# Side-chain changes in a nanobody directed at riboflavin synthase

The target is riboflavin synthase from Enterobacteriaceae: MFTGIVQGVGKVVRVLKKDHFQQYTVKFPKNLLIPKIQVGMSISNNGCCLSVTKTENNEISFDLIRKTLEMTNFGNVQVGDLINLERSIRFGDEIGGHLMSGHIFTIAKIIKISKSKNNLIISLSPKKIESMNYILETGFIGIDGISLTVGKVLKKSFHINLIPETIRSTNISKRKIDDFVNVEIDPYTQSIVETTKRIMQKK

The starting nanobody, numbered sequentially along its chain, is: EVQLVESGGGLVQPGRSLTLSCAASGFIIGGNLMGWYRQAPGKQRELVAAIFVDNIEYADSVKGRFTISRDNAKNSIYLQMNSLRPEDTALYYCAAILRLGVFVNYWGQGTQVTVSS

Structure prediction before any mutation:
């Protein structure tokens, strides 16, 4: 599990494309190499929980299966891309954001970027419109592995407010209008909505 | 009112199995961090197993023998305990860690598991 506190930004150094499968390799920052990264470890890559398949010094490889390529922004991953990275937390570790599973619900398009003093406000439009049922003003959301509070919610879009620390410490500062970001809806909010639906359907 | 009610404890012989149940009321367990803790006489309370979505963690002493599970429809978690040993003798607590921190917010009253011949 993850907290949405990005620990470092990696850089894609290789992508090997195959029919329904890609292998990609990320150059990790030094602070994320300790303790040693082992094959089979779960690491958040732009909020997507991936298992390490190979390690070679500071280059860590992962497999991108068809579902991952279809459901996430990894469908368009290229050499040179910046990747938000977080090692999985153990139970009992401090939580700086909110609890996140590393399961991407949808991608969202950046439709507007505006500045407010030292902050950025980003407007996002989810590819899966049904995701709007789980995105609540003042609630939590995972965006490319970043734990954020939801701002204004519109019919087909929502806002996030980025503070200077988030802008400095993540890849979000390099994102542009029309870019796609990975979205994880809040698991607790999802559970409330699904439970409420089940109750409302009972006689 | 938040309540956690454990059941399924008892006296068993070494090598046998037990299933513990924890029914939650007053909150929805889905999307929260849920776990089992235990306290043996004269020892500190320790984590046995925890679950969040599909993320599961076990204490080293129970790996391969114990299995935590969750049923969102019944708002319950379970602990399947196999190959029980005398060292597993303890009071077992259901615990919930609700979104605001790493500390257990709610405890059940506990269910006693005694492993002895």
């Amino acid at each position: 599990m993850f907290t949405g506190i990005v620990q470092g930004v990696g850089k894609v150094v290789r992508v090997l494309k195959k029919d329904h499968f890609q292998q990609y390799t990320v150059k990790f920052p030094k602070n994320l190499l300790i303790p040693k990264i082992q094959v089979g470890m779960s690491i958040s890559n732009n909020g997507c929980c991936l298992s390490v398949t190979k390690t070679e010094n500071n280059e860590i490889s992962f497999d991108l299966i068809r579902k991952t390529l279809e459901m996430t922004n990894f469908g368009n991953v290229q050499v040179g891309d910046l990747i938000n990275l977080e090692r999985s937390i153990r139970f009992g570790d401090e939580i700086g954001g909110h609890l996140m599973s590393g399961h991407i619900f949808t991608i969202a398009k950046i439709i507007k970027i505006s500045k407010s003093k030292n902050n950025l406000i980003i407007s996002l439009s989810p590819k899966k419109i049904e995701s709007m049922n789980y995105i609540l003003e003042t609630g939590f959301i995972g965006i490319d592995g970043i734990s954020l509070t939801v701002g204004k919610v519109l019919k087909k879009s929502f806002h996030i407010n980025l503070i200077p620390e988030t802008i400095r410490s993540t890849n979000i500062s390099k994102r542009k209008i029309d870019d796609f970001v990975n979205v994880e809806i809040d698991p607790y909010t999802q559970s409330i909505v699904e439970t409420t639906k089940r109750i409302m359907q009972k006689k | 009112e938040v309540q956690l009610v454990e059941s399924g404890g008892g006296l068993v012989q070494p090598g046998r199995s037990l299933t513990l149940s924890c029914a939650a009321s007053g909150f929805i367990i889905g999307g929260n961090l849920m776990g089992w803790y235990r306290q043996a006489p004269g020892k500190q309370r320790e984590l046995v197993a925890a679950i969040f979505v599909d993320n599961i963690e076990y204490a080293d002493s129970v790996k391969g023998r114990f299995t935590i599970s969750r049923d969102n429809a019944k708002n319950s978690i379970y602990l399947q305990m196999n190959s029980l040993r005398p060292e597993d003798t303890a009071l077992y607590y259901c615990a919930a860690i609700l979104r605001l921190g790493v500390f257990v917010n709610y405890w059940g009253q506990g269910t006693q598991v005694t492993v002895s011949s």

Every structure and outcome described here is a model prediction rather than an experimental observation.

## 1. Positions 30 and 97

The first design changes G to R at position 30 in CDR1 and I to E at position 97 in CDR3. Of this variant and its parent, the starting nanobody, the better predicted binder is the parent. Binder G30 hydrogen bonds through its backbone to target S191, while I97 has no stable contact. The variant cannot be placed reliably, and neither new charge can be blamed individually.

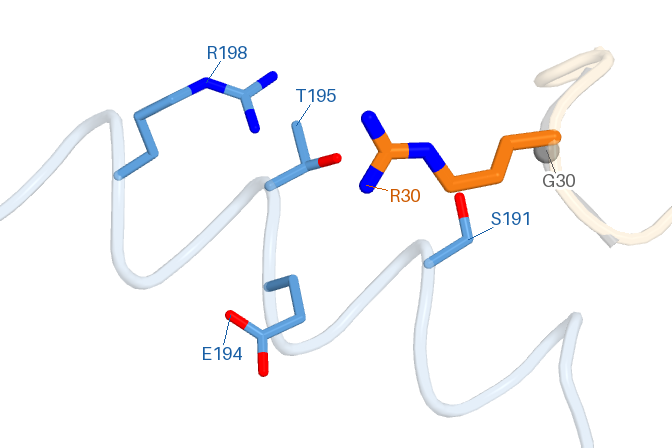
G to R at position 30 beside target S191, E194, T195 and R198, with old side chains gray, new ones orange and target residues blue. Dashes in these pictures mark polar contacts in a single prediction; the description keeps to bonds found in a majority of the models.

## 2. Positions 33 and 52

With L to W at position 33 and F to W at position 52, the nanobody is predicted to underperform the parent. Both original residues touch target M1 and L99; L33 also meets target F91, and F52 meets target M100, S101 and P187. No dependable binding arrangement emerges, perhaps because this shared surface cannot accommodate two indole rings.

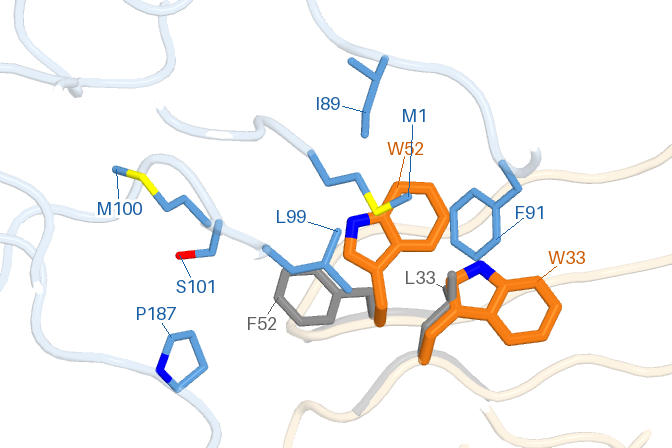
Tryptophans at positions 33 and 52, superimposed on the parent's pose, near target M1, F91, L99 and P187.

## 3. Positions 55 and 57

Changing N to D at position 55 and E to Q at position 57, both in CDR2, is expected to leave the nanobody better able to bind. D55 keeps the packing against target M1 and adds a hydrogen bond to its backbone. Neutral Q57 gives up a salt bridge to target R90 but retains the packing and backbone hydrogen bond with target F91. The new bond may outweigh that loss. Both changes carry forward.

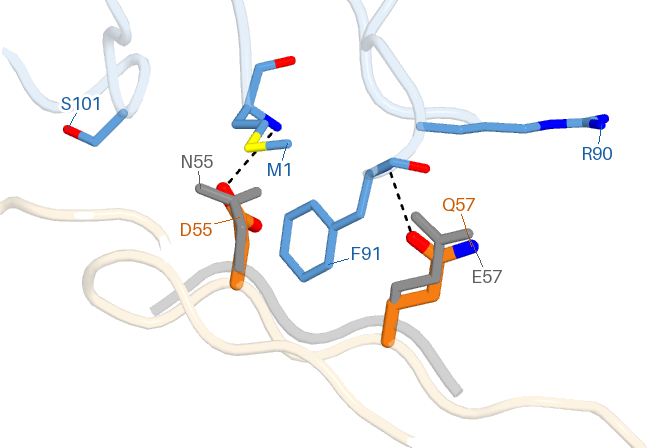
N to D at position 55 and E to Q at position 57, with target M1, R90 and F91.

## 4. Position 30

Between the parent and a design with G to A at position 30, the parent is the better predicted binder. A30 preserves the backbone hydrogen bond to target S191, but neighbouring binder G31 loses its own. The methyl group may disturb the loop while offering no polar contact in return.

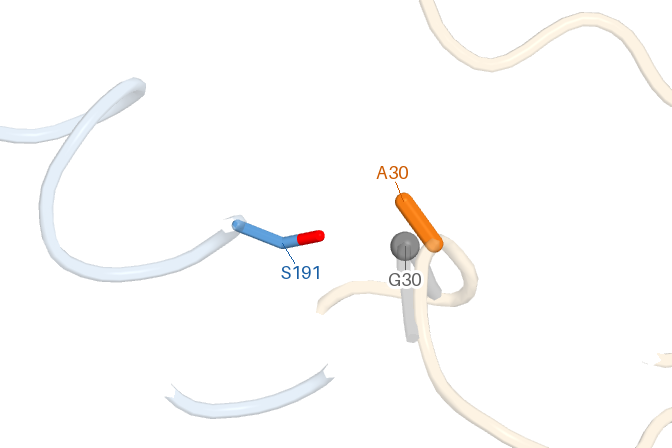
G to A at position 30 beside target S191.

## 5. Positions 57 and 102

With Q to E at position 57 and V to G at position 102, the nanobody is predicted to match the parent, which is retained. E57 engages target F91 just as Q57 does, without recovering the salt bridge. Removing valine ends a contact with target E94, while binder F103 gains one with target I95, possibly in compensation.

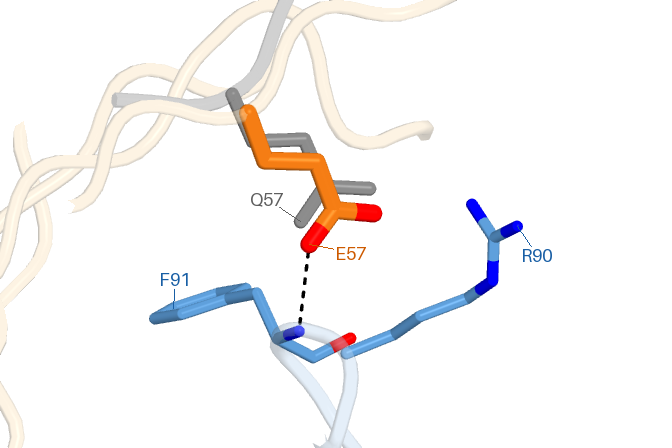
Q to E at position 57 beside target R90 and F91.

## 6. Positions 28 and 55

Changing I to S at position 28 and D to V at position 55 is expected to leave the nanobody far less able to bind. In the parent, I28 rests against target I192 and T195, and D55 bonds to the backbone of target M1. Serine offers little hydrophobic surface and valine's side chain cannot hydrogen bond, so both interactions plausibly suffer, although the variant's placement is uncertain.

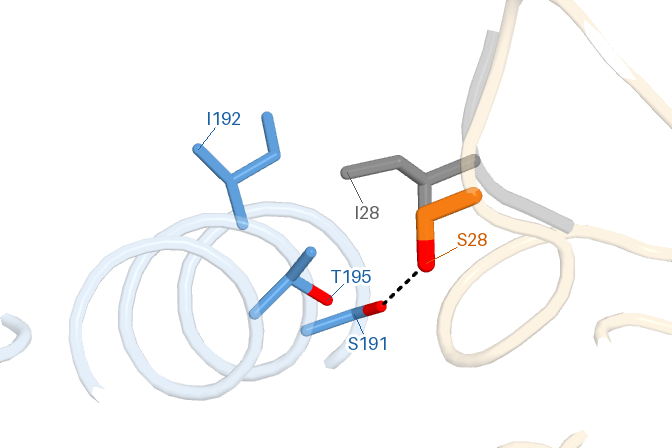
I to S at position 28 beside target S191, I192 and T195.

## 7. Positions 30 and 103

This design changes G to S at position 30 and F to Y at position 103. Of parent and variant, the better predicted binder is the variant, which becomes the parent. S30 keeps the backbone bond to target S191 and adds one through its hydroxyl, perhaps offsetting the bond that binder G31 again loses. Whereas F103 has no persistent contact, Y103 lies against target I95, H98 and L99 and hydrogen bonds to the L99 backbone. Either hydroxyl could contribute.

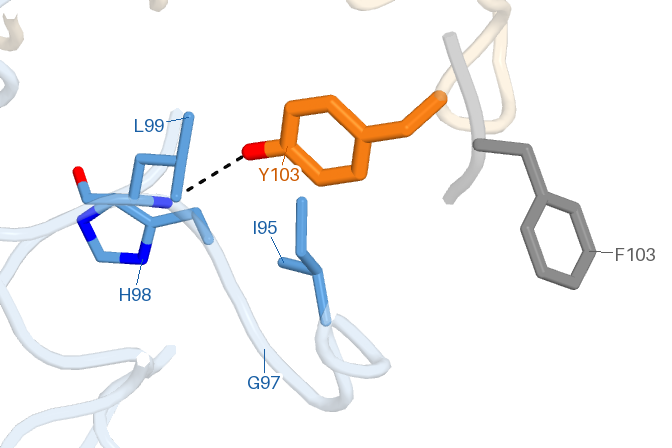
F to Y at position 103 near target I95, H98 and L99, with the old binder superimposed on the new pose.

## 8. Position 97

With I to A at position 97, the nanobody is predicted to outbind the parent, and the change is kept. In this background both residues touch target F91, but with alanine, binder A95 also reaches that ring. The smaller side chain probably lets the ring settle more closely against CDR3.

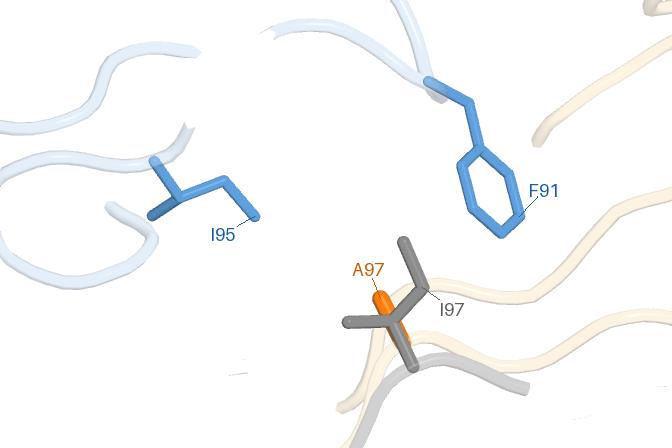
I to A at position 97 beside target F91 and I95.

## 9. Positions 102 and 105

Changing V to G at position 102 and N to I at position 105 is expected to improve binding, and both CDR3 changes carry forward. N105 only grazes target F91, whereas I105 packs against it, giving the ring a nonpolar neighbour. Position 102 makes no lasting contact either way, so isoleucine is the likelier contributor, though it is not tested alone.

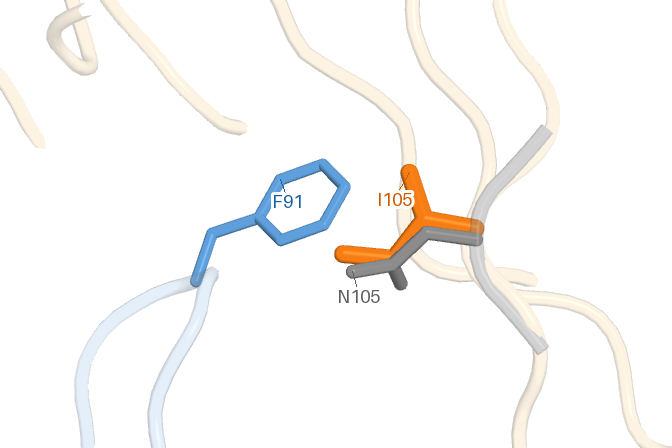
N to I at position 105 beside target F91.

## 10. Positions 34 and 103

Here the changes are M to G at position 34 and Y to M at position 103. Of the two designs, the parent is by far the better predicted binder. M103 retains only target I95, losing tyrosine's other packing and its hydrogen bond. G34 loses a marginal contact with target F91 and may loosen the nanobody's fold. Binder Y37 and A95 also lose interactions with that residue, and Y58 with target R90, despite gains by binder I28 and G31 around target S191.

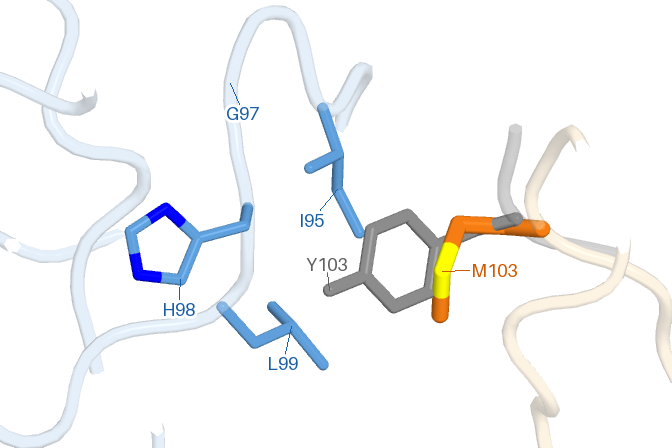
Y to M at position 103 beside target I95, H98 and L99.

## 11. Position 95

With A to W at position 95, the nanobody is predicted to fall far short of the parent. W95 still touches target F91, but binder A97 loses its packing there, and binder Y37 and Y58 lose hydrogen bonds to target F91 and R90, respectively. The bulky indole seems to displace this target loop.

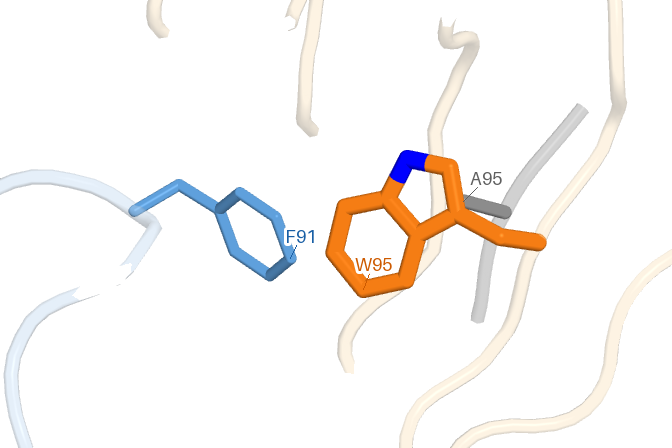
A to W at position 95 beside target F91.

## 12. Positions 31 and 32

Changing G to H at position 31 and N to F at position 32 is expected to leave the nanobody much less able to bind. In the parent's CDR1, G31 brushes target P187, Y188 and S191, and N32 rests on Y188. Two added rings may crowd this helix, but there is no reliable model of the complex to confirm it.

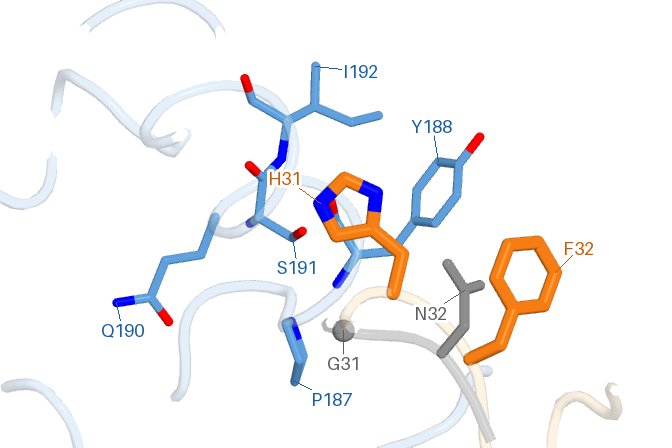
Histidine at position 31 and phenylalanine at position 32, superimposed on the parent's pose, near target P187, Y188 and S191.

## 13. Positions 30 and 99

Between the parent and a design with S to L at position 30 and R to Y at position 99, neither is predicted to bind better, and the parent stays. L30 trades serine's side-chain hydrogen bond to target S191 for packing, keeping the backbone bond. Y99 still meets target F140 but lacks arginine's contact with target Y188 and salt bridge to D186. The contacts do not readily explain the tie.

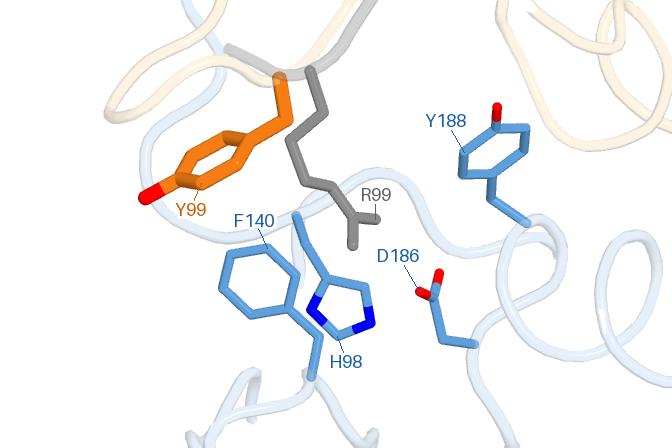
R to Y at position 99 near target F140, D186 and Y188.

## 14. Positions 57 and 97

With Q to E at position 57 and A to L at position 97, modelled binding is weaker than the parent's. E57 gains a salt bridge to target R90 but loses glutamine's bonds to the target backbone at I89 and F91. Binder D55 stops packing against target M1, and Y58 loses its bond to target R90. L97 still touches target F91, yet restores bulk whose removal helps in design 8. Either change may be responsible.

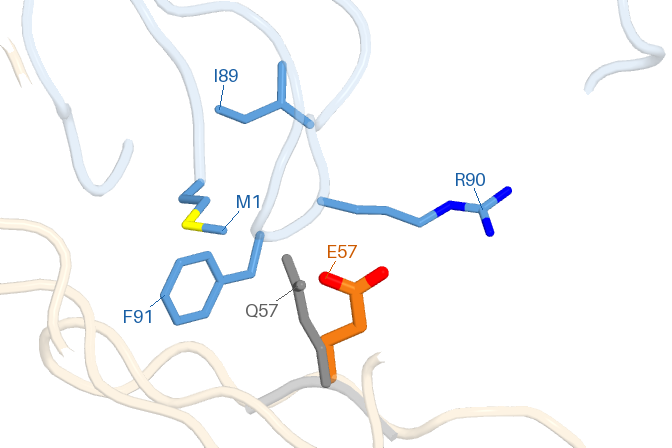
Q to E at position 57 near target M1, I89, R90 and F91.

## 15. Positions 30 and 35

Changing S to H at position 30 and G to L at position 35 is expected to weaken binding greatly. H30 keeps only the backbone bond to target S191. L35 presses against target F91, which glycine merely skirts, while binder Y37 loses its bond there and A95 its packing; Q57 also stops packing against target R90. The resemblance to design 11 suggests crowding, though histidine may contribute.

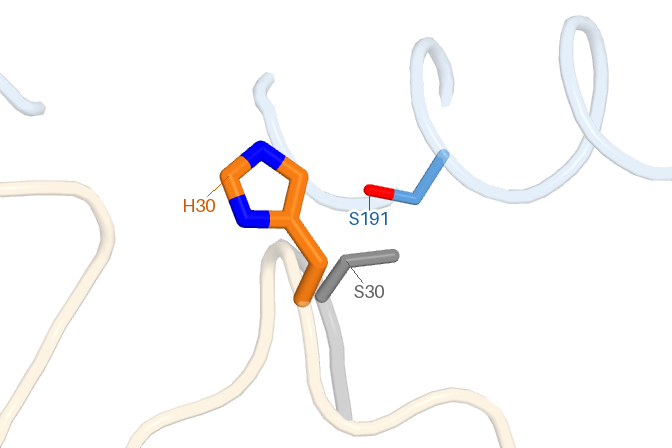
S to H at position 30 beside target S191.

## 16. Positions 56 and 100

This design changes I to L at position 56 in CDR2 and L to R at position 100 in CDR3. Of parent and variant, the better predicted binder is the variant, and both changes are kept. Neither position steadily touches the target before or after, so the contacts leave the gain unexplained.

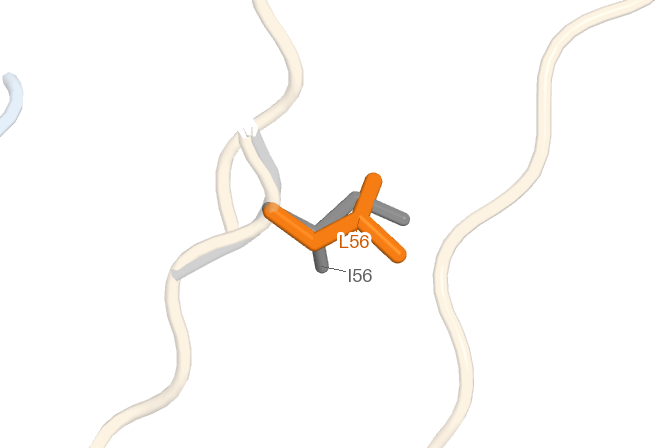
I to L at position 56, with no target residue close enough to draw.

## The resulting design and the target's preferences

Design 16 is the best overall, with a confidently modelled interface and far better predicted binding than the starting nanobody: EVQLVESGGGLVQPGRSLTLSCAASGFIISGNLMGWYRQAPGKQRELVAAIFVDDLQYADSVKGRFTISRDNAKNSIYLQMNSLRPEDTALYYCAAALRRGGYVIYWGQGTQVTVSS

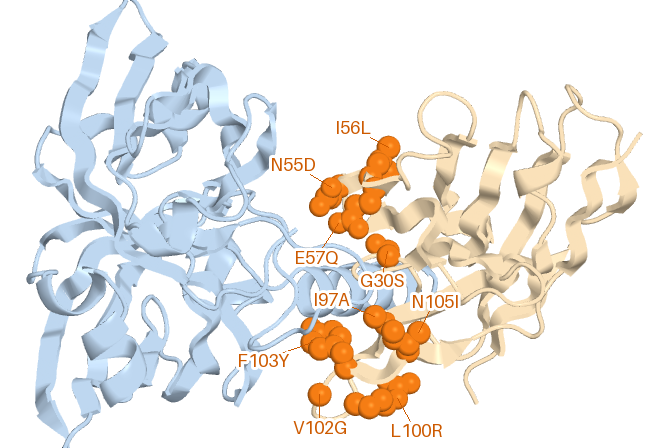
The final complex, with the target pale blue, the binder pale orange and side chains that differ from the start as orange spheres.

The predictions favor a roomy, largely nonpolar pocket for target F91, lined by binder L33, Y37, L47, A50, A95, A97 and I105. Single changes support keeping positions 95 and 97 small.

Around this pocket, the evidence comes mostly from paired changes. Favored designs place F52 and Y103 against target L99, and use D55, Q57 and Y103 to hydrogen bond to the target backbone. Along the target helix they keep hydrophobic I28, compact G31 and N32, and serine at position 30, although leucine there is tolerated alongside tyrosine at 99.

The predictions disfavor alanine in place of glycine at position 30, bulk at 95 or 97, and combinations that enlarge 31 and 32, 33 and 52, or 30 and 35. Salt bridges bring no consistent predicted advantage, and appear to matter less than backbone hydrogen bonds and an uncrowded fit around target F91.